Fitting a minibinder to a Bacillales DNA gyrase inhibitor

A tryptophan on one of the target's helices marks this site, with a phenylalanine a turn away and several aspartates around the edges. The target is a DNA gyrase inhibitor from Bacillales, and the binder is a 78-residue, three-helix minibinder. All structures and outcomes here are computed predictions, and none was measured.

Target sequence: MKIKIENLPNYHIAYVRQVGPYGPQNAQTMGKLKNWAKDNNLLHEKAIILGIAQDHPDTTPPEKCRYDACLVISNNYEIDEAVSKSELPGGKYAIYKVKHTAEDIQQAWDEIFTELLNSGYQIDDRSIFERYSIELVEQDYCEICVPVK

Starting binder: MSAWLTDELSGDEFYQLILYYFILQLMRALWNGRRTPDEIEEAFARRLSKLRREGVDEKDLESAERSFERFIRAARER

Every substitution is in the binder. Each mutant is made from the running best, initially the starting binder, and compared with it. Only improvements are carried forward.

Mutant 1. Binder Tyr20, in helix 1, lies against target Gln106, Trp109 and Phe113, while Ala43, in binder helix 2, grazes target Asp58. What does Y20D/A43L do?

Result: The modelled interaction gets weaker, and the binder has no reliable placement. A carboxylate probably suits this aromatic surface poorly, though Leu43 may share the blame.

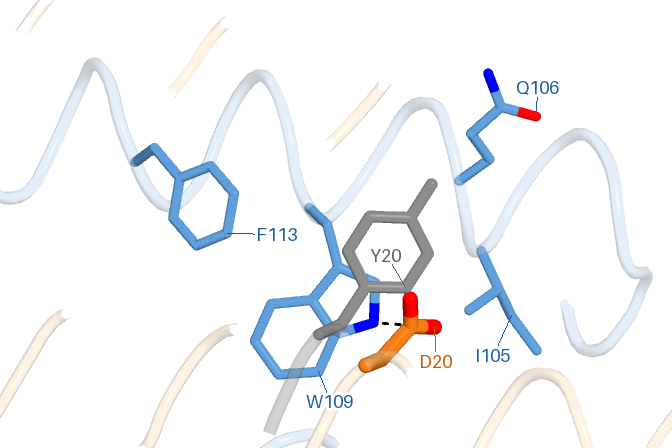
Y20D beside target Gln106, Trp109 and Phe113, with the old side chain gray, the new one orange and target residues blue. Only one of the repeated predictions is pictured each time, with dashes for its possible hydrogen bonds; only those that persist from model to model count as bonds in the text.

Mutant 2. Binder Tyr21 sits among target Trp109, Ile128, Glu130 and Ile144. What happens when Y21F removes its hydroxyl?

Result: Predicted binding weakens and the pose becomes uncertain. The hydroxyl may matter near target Glu130 in this background, but the contacts do not establish why.

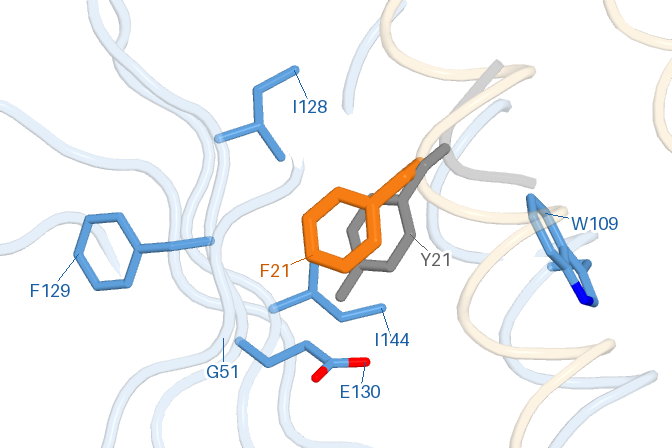
Y21F among target Trp109, Ile128, Glu130 and Ile144.

Mutant 3. Binder Leu5 touches target His100, Tyr132 and Asp140. Binder Arg28 meets target Ile123 and hydrogen-bonds to the backbone of Asp124 and Arg126. How does L5V/Y20Q/R28Y fare, which also takes a ring away from target Trp109?

Result: It is predicted to bind far more weakly, without a dependable pose. Tyrosine is unlikely to reproduce arginine's backbone bonds, although any of the substitutions could contribute.

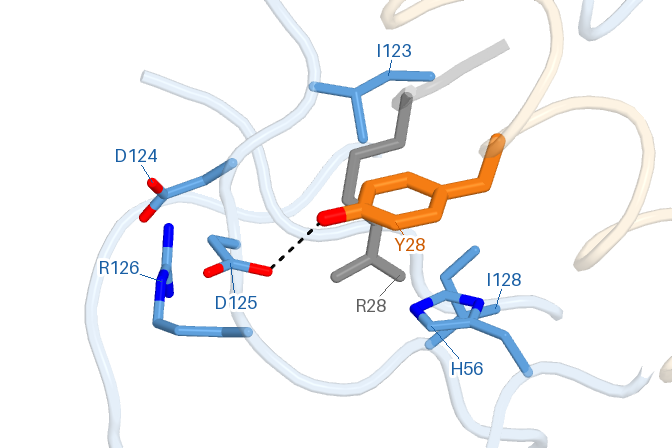
R28Y near target Ile123, Asp124 and Arg126.

Mutant 4. Ala3, in the binder's opening loop, just reaches target Val137. What follows from A3L?

Result: The modelled interaction is essentially unchanged. Leucine rests on target Val137, perhaps too peripherally to matter.

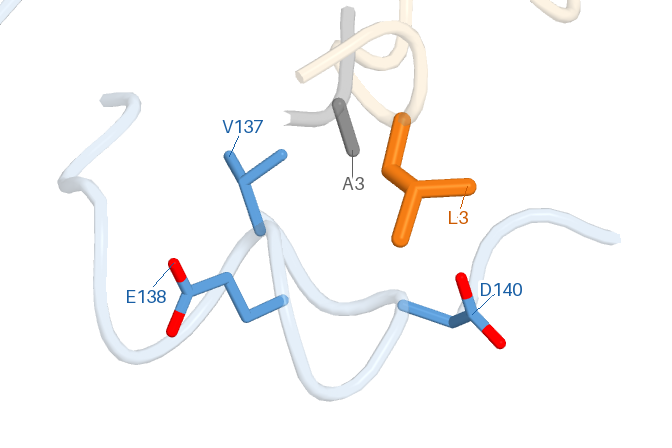
A3L beside target Val137, Glu138 and Asp140.

Mutant 5. Binder loop residue Arg35 forms a salt bridge with target Asp58, and Lys50 in binder helix 2 brushes target Pro62. What does R35K/K50Y do?

Result: The modelled interaction gets stronger, making this the running best. Binder Lys35 keeps the bridge, Tyr50 lies against target Pro62, and binder Arg47 now meets target Pro57. Aromatic rings pair well with proline, a plausible source of the gain, though neither substitution is tested alone.

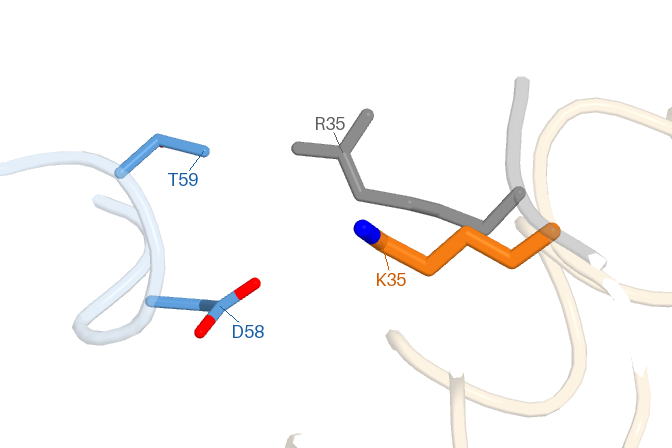
R35K beside target Asp58 and Thr59.

Mutant 6. Ser63, in binder helix 3, touches target Gln106 and hydrogen-bonds to it through the binder backbone. What is the effect of S63P?

Result: The mutant is predicted to bind more tightly, so Pro63 stays. Its contacts match serine's and do not explain the gain. Proline may subtly reshape the binder, whose Met1 and Leu9 gain contacts while Leu17 loosens from target Trp109.

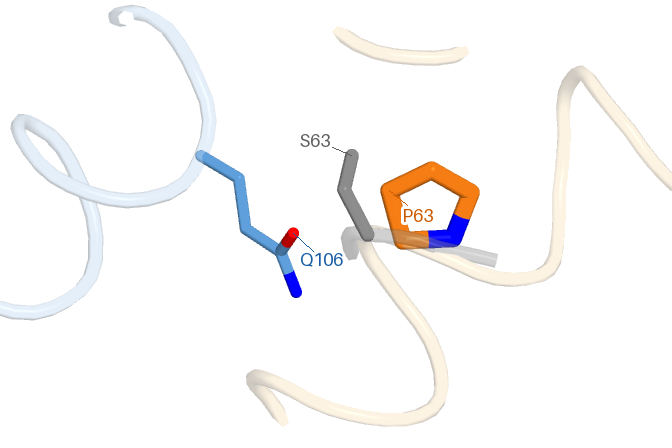
S63P beside target Gln106.

Mutant 7. Binder Glu13 touches target Ile105, binder Phe22 covers target His56, Pro57 and Asp58, and binder Leu24 nestles among target Trp109, Phe113 and Ile128. What comes of E13R/F22L/L24Q?

Result: Much weaker binding is predicted, with no trustworthy pose. Burying a polar amide in the hydrophobic patch around position 24 is a likely cost, inseparable here from the other changes.

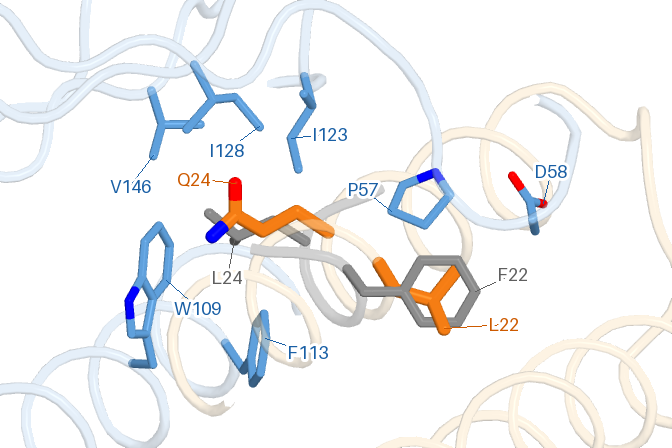
L24Q and F22L with target Pro57, Asp58, Trp109, Phe113 and Ile128.

Mutant 8. Binder Leu24 occupies that same patch, and binder Ser67 hydrogen-bonds to target Asp110. How does L24F/S67R compare?

Result: The modelled interaction gets weaker. Binder Phe24 additionally reaches target Ile112 and Val146, and binder Arg67 forms a salt bridge with target Asp110, but the pose shifts. The larger side chains may gain their contacts at the expense of the overall fit.

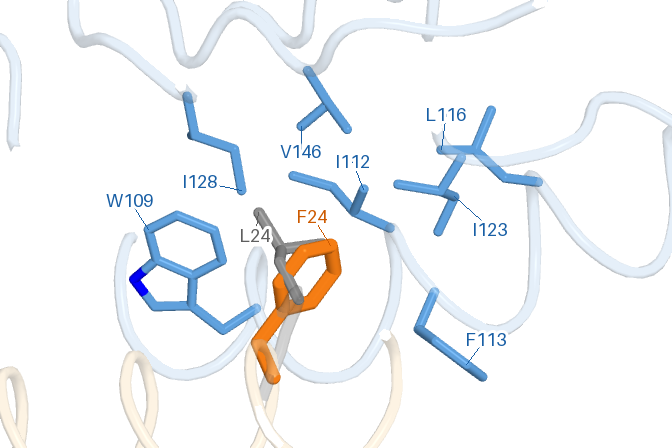
L24F among target Trp109, Ile112, Phe113 and Val146.

Mutant 9. Binder Leu17 skims target His100, Ile105, Trp109 and Glu130, while binder Arg47 and Tyr50 rest on target Pro57 and Pro62. What does L17Y/R47L/Y50F do?

Result: Predicted binding falls sharply. Binder Tyr17 presses on target Ile105 and Glu130, binder Phe50 keeps its proline partner, and Leu47 makes no lasting contact. Crowding at 17 or the loss at 47 could be responsible.

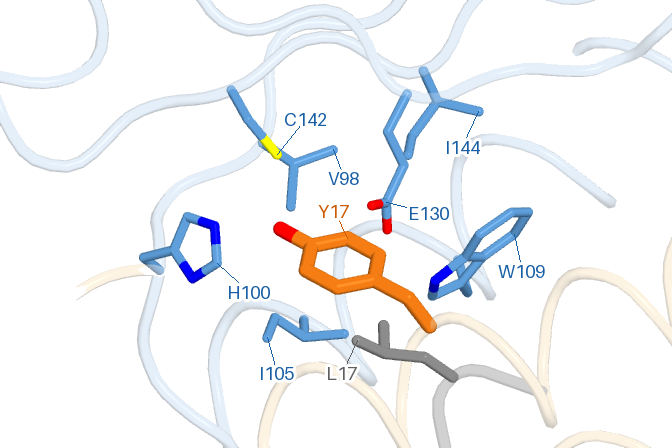
L17Y near target His100, Ile105, Trp109 and Glu130.

Mutant 10. Binder Tyr20 now touches target Ile105, Trp109 and Phe113, binder Tyr21 hydrogen-bonds to target Glu130, and binder Lys35 pairs with target Asp58. What about Y20N/Y21F/K35R?

Result: The modelled interaction gets stronger, and all three carry forward. Binder Asn20 hydrogen-bonds to target Gln106 while still touching both aromatics, binder Phe21 adds target Phe129, and the restored Arg35 keeps its bridge. Y21F alone was unfavorable, so its effect appears to depend on context, perhaps on a smaller neighbor at 20.

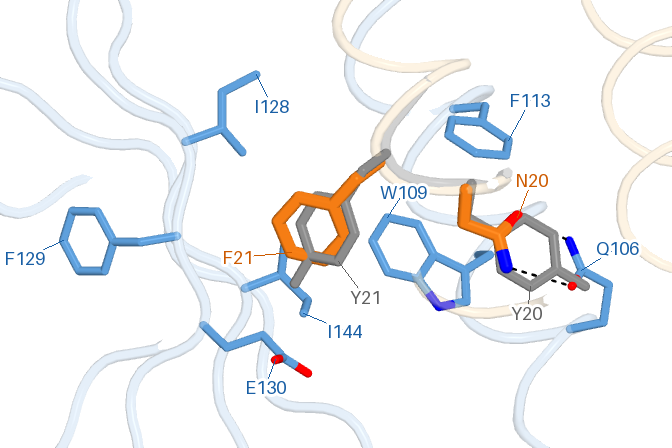
Y21F and Y20N with target Gln106, Trp109, Phe113, Phe129 and Glu130.

Mutant 11. Binder Phe14 lies over target Gly23, Asn26, Ala27 and Tyr67. Target Asp58 touches binder Ala43 and forms a salt bridge with binder Arg46. What follows from F14H/A43L/R46M?

Result: This mutant is predicted to bind more weakly. Binder His14 rests only on target Pro24, and binder Leu43 stays against target Asp58, but the bridge from 46 disappears. That lost charge pair or the more polar ring may account for the decline.

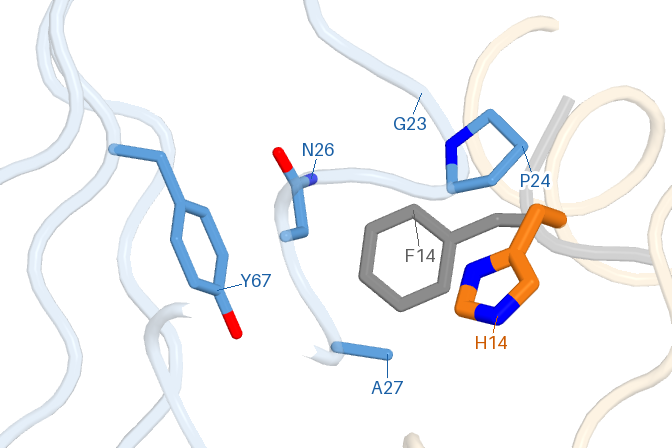
F14H near target Gly23, Pro24, Ala27 and Tyr67.

Mutant 12. Binder Thr6 contacts target Ala27 and Met30, and binder Phe71 grazes target Leu117. How does T6R/F71L fare?

Result: Predicted binding holds about level. Binder Arg6 bonds to target Lys34, Asp140 and the Val137 backbone, while binder Leu71 brushes target Phe113. Losses elsewhere, including the salt bridge from binder Asp7 to target Lys34, may offset the gains.

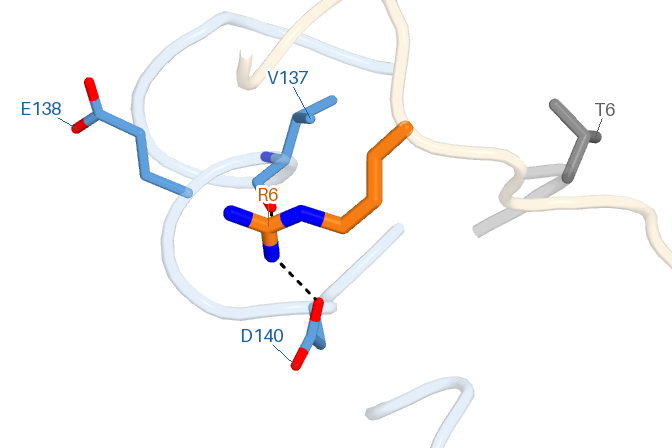
T6R near target Val137 and Asp140, with the old binder laid onto the new pose.

Mutant 13. Binder Arg28 lies along target Ile123 and Asp125, bonding to the backbone of Asp124 and Arg126. What does R28K do?

Result: The modelled interaction gets weaker. Lysine keeps the packing but bonds to the target's Asp125 backbone instead. Since charge is preserved, arginine's broad array of hydrogen-bond donors seems to be what suits this loop.

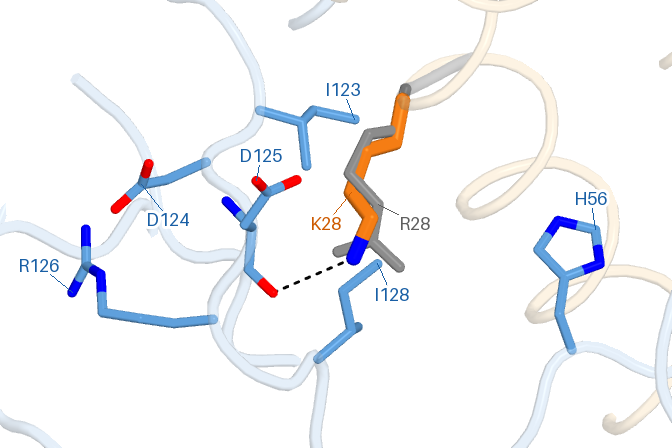
R28K beside target Ile123, Asp124, Asp125 and Arg126.

Mutant 14. Binder Leu5 touches target Tyr132, and binder Phe14 still covers the patch around target Gly23. What comes of L5A/F14L?

Result: Little changes in predicted binding. Binder Ala5 still reaches target Tyr132, and binder Leu14 meets target Gly23 and Pro24, suggesting that smaller nonpolar groups suffice.

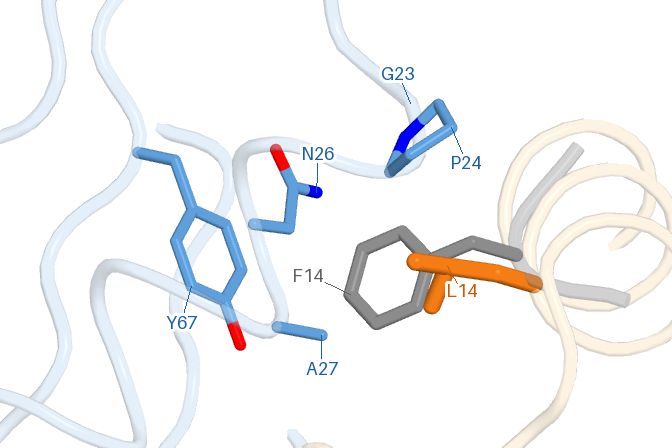
F14L near target Gly23, Pro24 and Ala27.

Mutant 15. Binder Trp31 leans on target Leu117 and Gln122, binder Arg47 on target Pro57, and binder Phe14 on the target's Gly23 patch. How does F14L/W31I/R47E compare?

Result: The modelled interaction stays about as strong. Binder Leu14 sits as in the previous mutant, Ile31 meets target Leu117 and Ile123, and binder Glu47 scarcely reaches target Pro57. Small gains and losses may cancel.

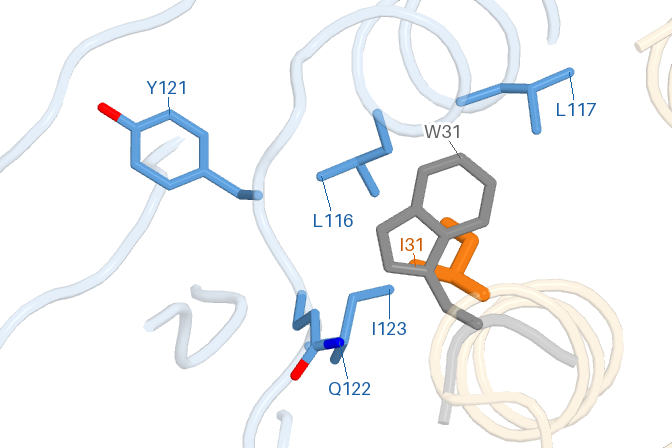
W31I beside target Leu117, Gln122 and Ile123.

Mutant 16. Binder Thr6 remains on target Ala27 and Met30, with binder Trp31 and, lightly, Phe71 on target Leu117. What does T6R/W31I/F71L do?

Result: It is predicted to bind more tightly and becomes the running best. Binder Arg6 bonds to target Asp140 and the Val137 backbone, binder Ile31 and Leu71 share target Leu117, and binder Asn32 gains a bond to the target's Ile123 backbone. Only W31I separates this from mutant 12, so it helps in this background. Given mutant 15, the benefit probably depends on its companions.

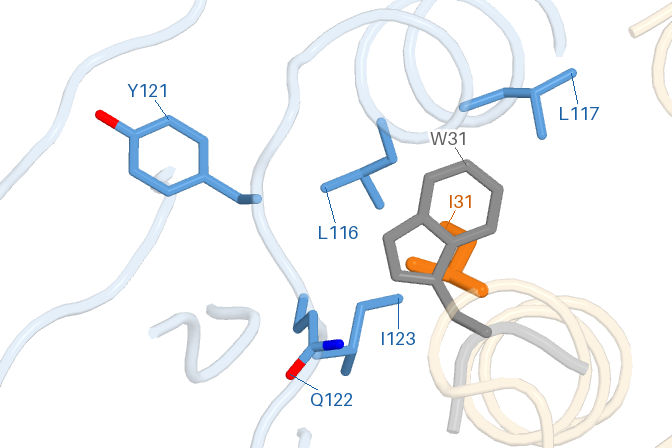
W31I with target Leu116, Leu117 and Ile123.

Mutant 17. Binder Arg6 holds target Val137 and Asp140, binder Phe21 fills the pocket beside target Trp109, and binder Arg47 touches target Pro57. What about R6F/F21L/R47E?

Result: The modelled interaction gets far weaker and the binder shifts. Its Phe6 moves to target Lys34 and Tyr132, its Leu21 misses target Ile128 and Phe129, and its Glu47 leaves the proline. An underfilled pocket and a lost salt bridge are both plausible causes.

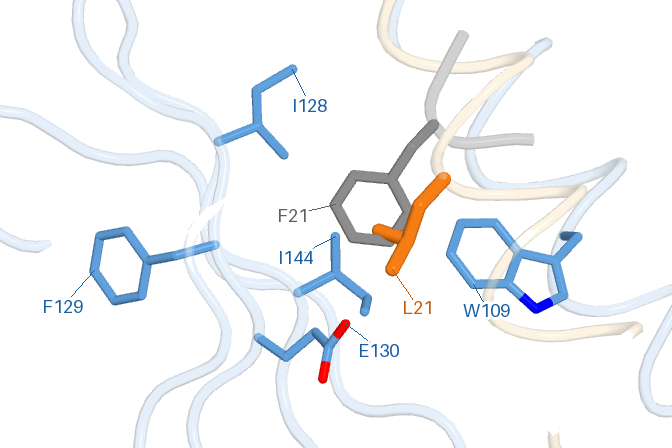
F21L among target Trp109, Ile128, Phe129 and Ile144.

Mutant 18. Binder Ile23 touches target Phe113, binder Asn32 bonds to the target's Ile123 backbone, and binder Arg6 pairs with target Asp140. What follows from R6Q/I23L/N32V?

Result: Binding is predicted to be much weaker, in an altered pose. Binder Gln6 only grazes target Lys38, binder Leu23 moves to target Trp109, and binder Val32 has no stable partner. Losing polar anchors may let the binder slide.

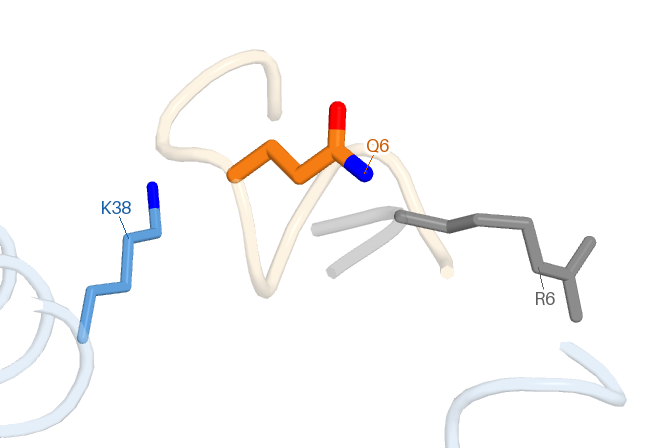
R6Q near target Lys38, with the old binder laid onto the new pose.

Mutant 19. Binder Phe22 spans target His56 to Asp58, binder Gln25 touches target His56 and bonds to the Asp55 backbone, and binder Ile31 meets target Leu117 and Ile123. How does F22L/Q25L/I31V fare?

Result: Predicted binding weakens. Binder Leu22, Leu25 and Val31 retain only target Pro57, His56 and Ile123, respectively. Thinner packing and the missing hydrogen bond are the likely costs.

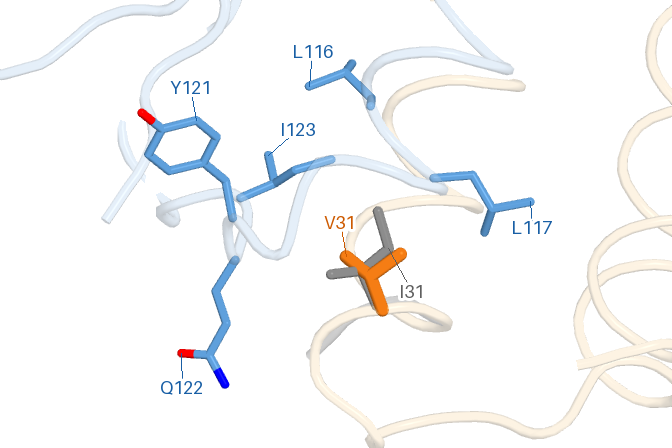
I31V beside target Leu117 and Ile123.

The best design overall is mutant 16, which differs from the start by T6R/Y20N/Y21F/W31I/K50Y/S63P/F71L. It is predicted to bind far more tightly than the starting binder, with a confidently modelled interface.

Final binder: MSAWLRDELSGDEFYQLILNFFILQLMRALINGRRTPDEIEEAFARRLSYLRREGVDEKDLEPAERSFERLIRAARER

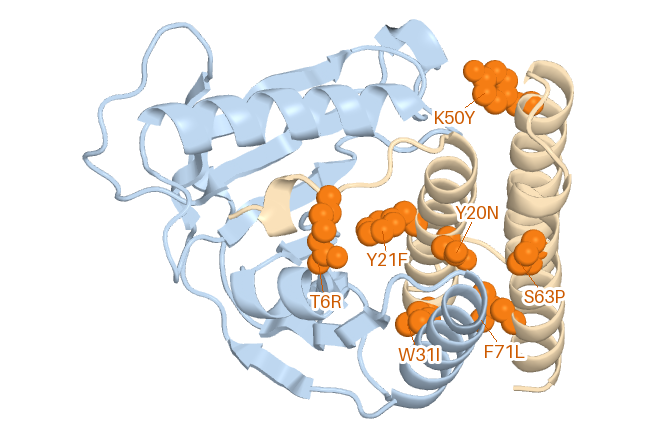
The final complex, with the target pale blue, the binder pale orange and side chains that differ from the start as orange spheres.

The predictions favor a hydrophobic face on binder helix 1 against target Trp109, Phe113 and Ile128, with an aromatic ring at binder position 21 and leucine at 24. Phenylalanine at 21 does well alongside asparagine at 20, which reaches target Gln106. Nearby, binder Met27, Ile31 and Leu71 gather around target Leu117, while binder rings at 22 and 50 cover target prolines. Proline is favored at binder position 63, and positions 3, 5 and 14 tolerate other nonpolar side chains.

Around this core, the predictions favor binder arginines: at 28 for the backbone of target Asp124 and Arg126, at 6 for target Asp140, and at 35 and 46 for target Asp58, though lysine also serves at 35. Binder amides at 25 and 32 add hydrogen bonds to the target backbone. The predictions argue against lysine at 28 and, less certainly because the substitutions came in groups, against an acid at 20, a polar or bulkier residue at 24, leucine at 21 or 22, and removal of the polar anchors.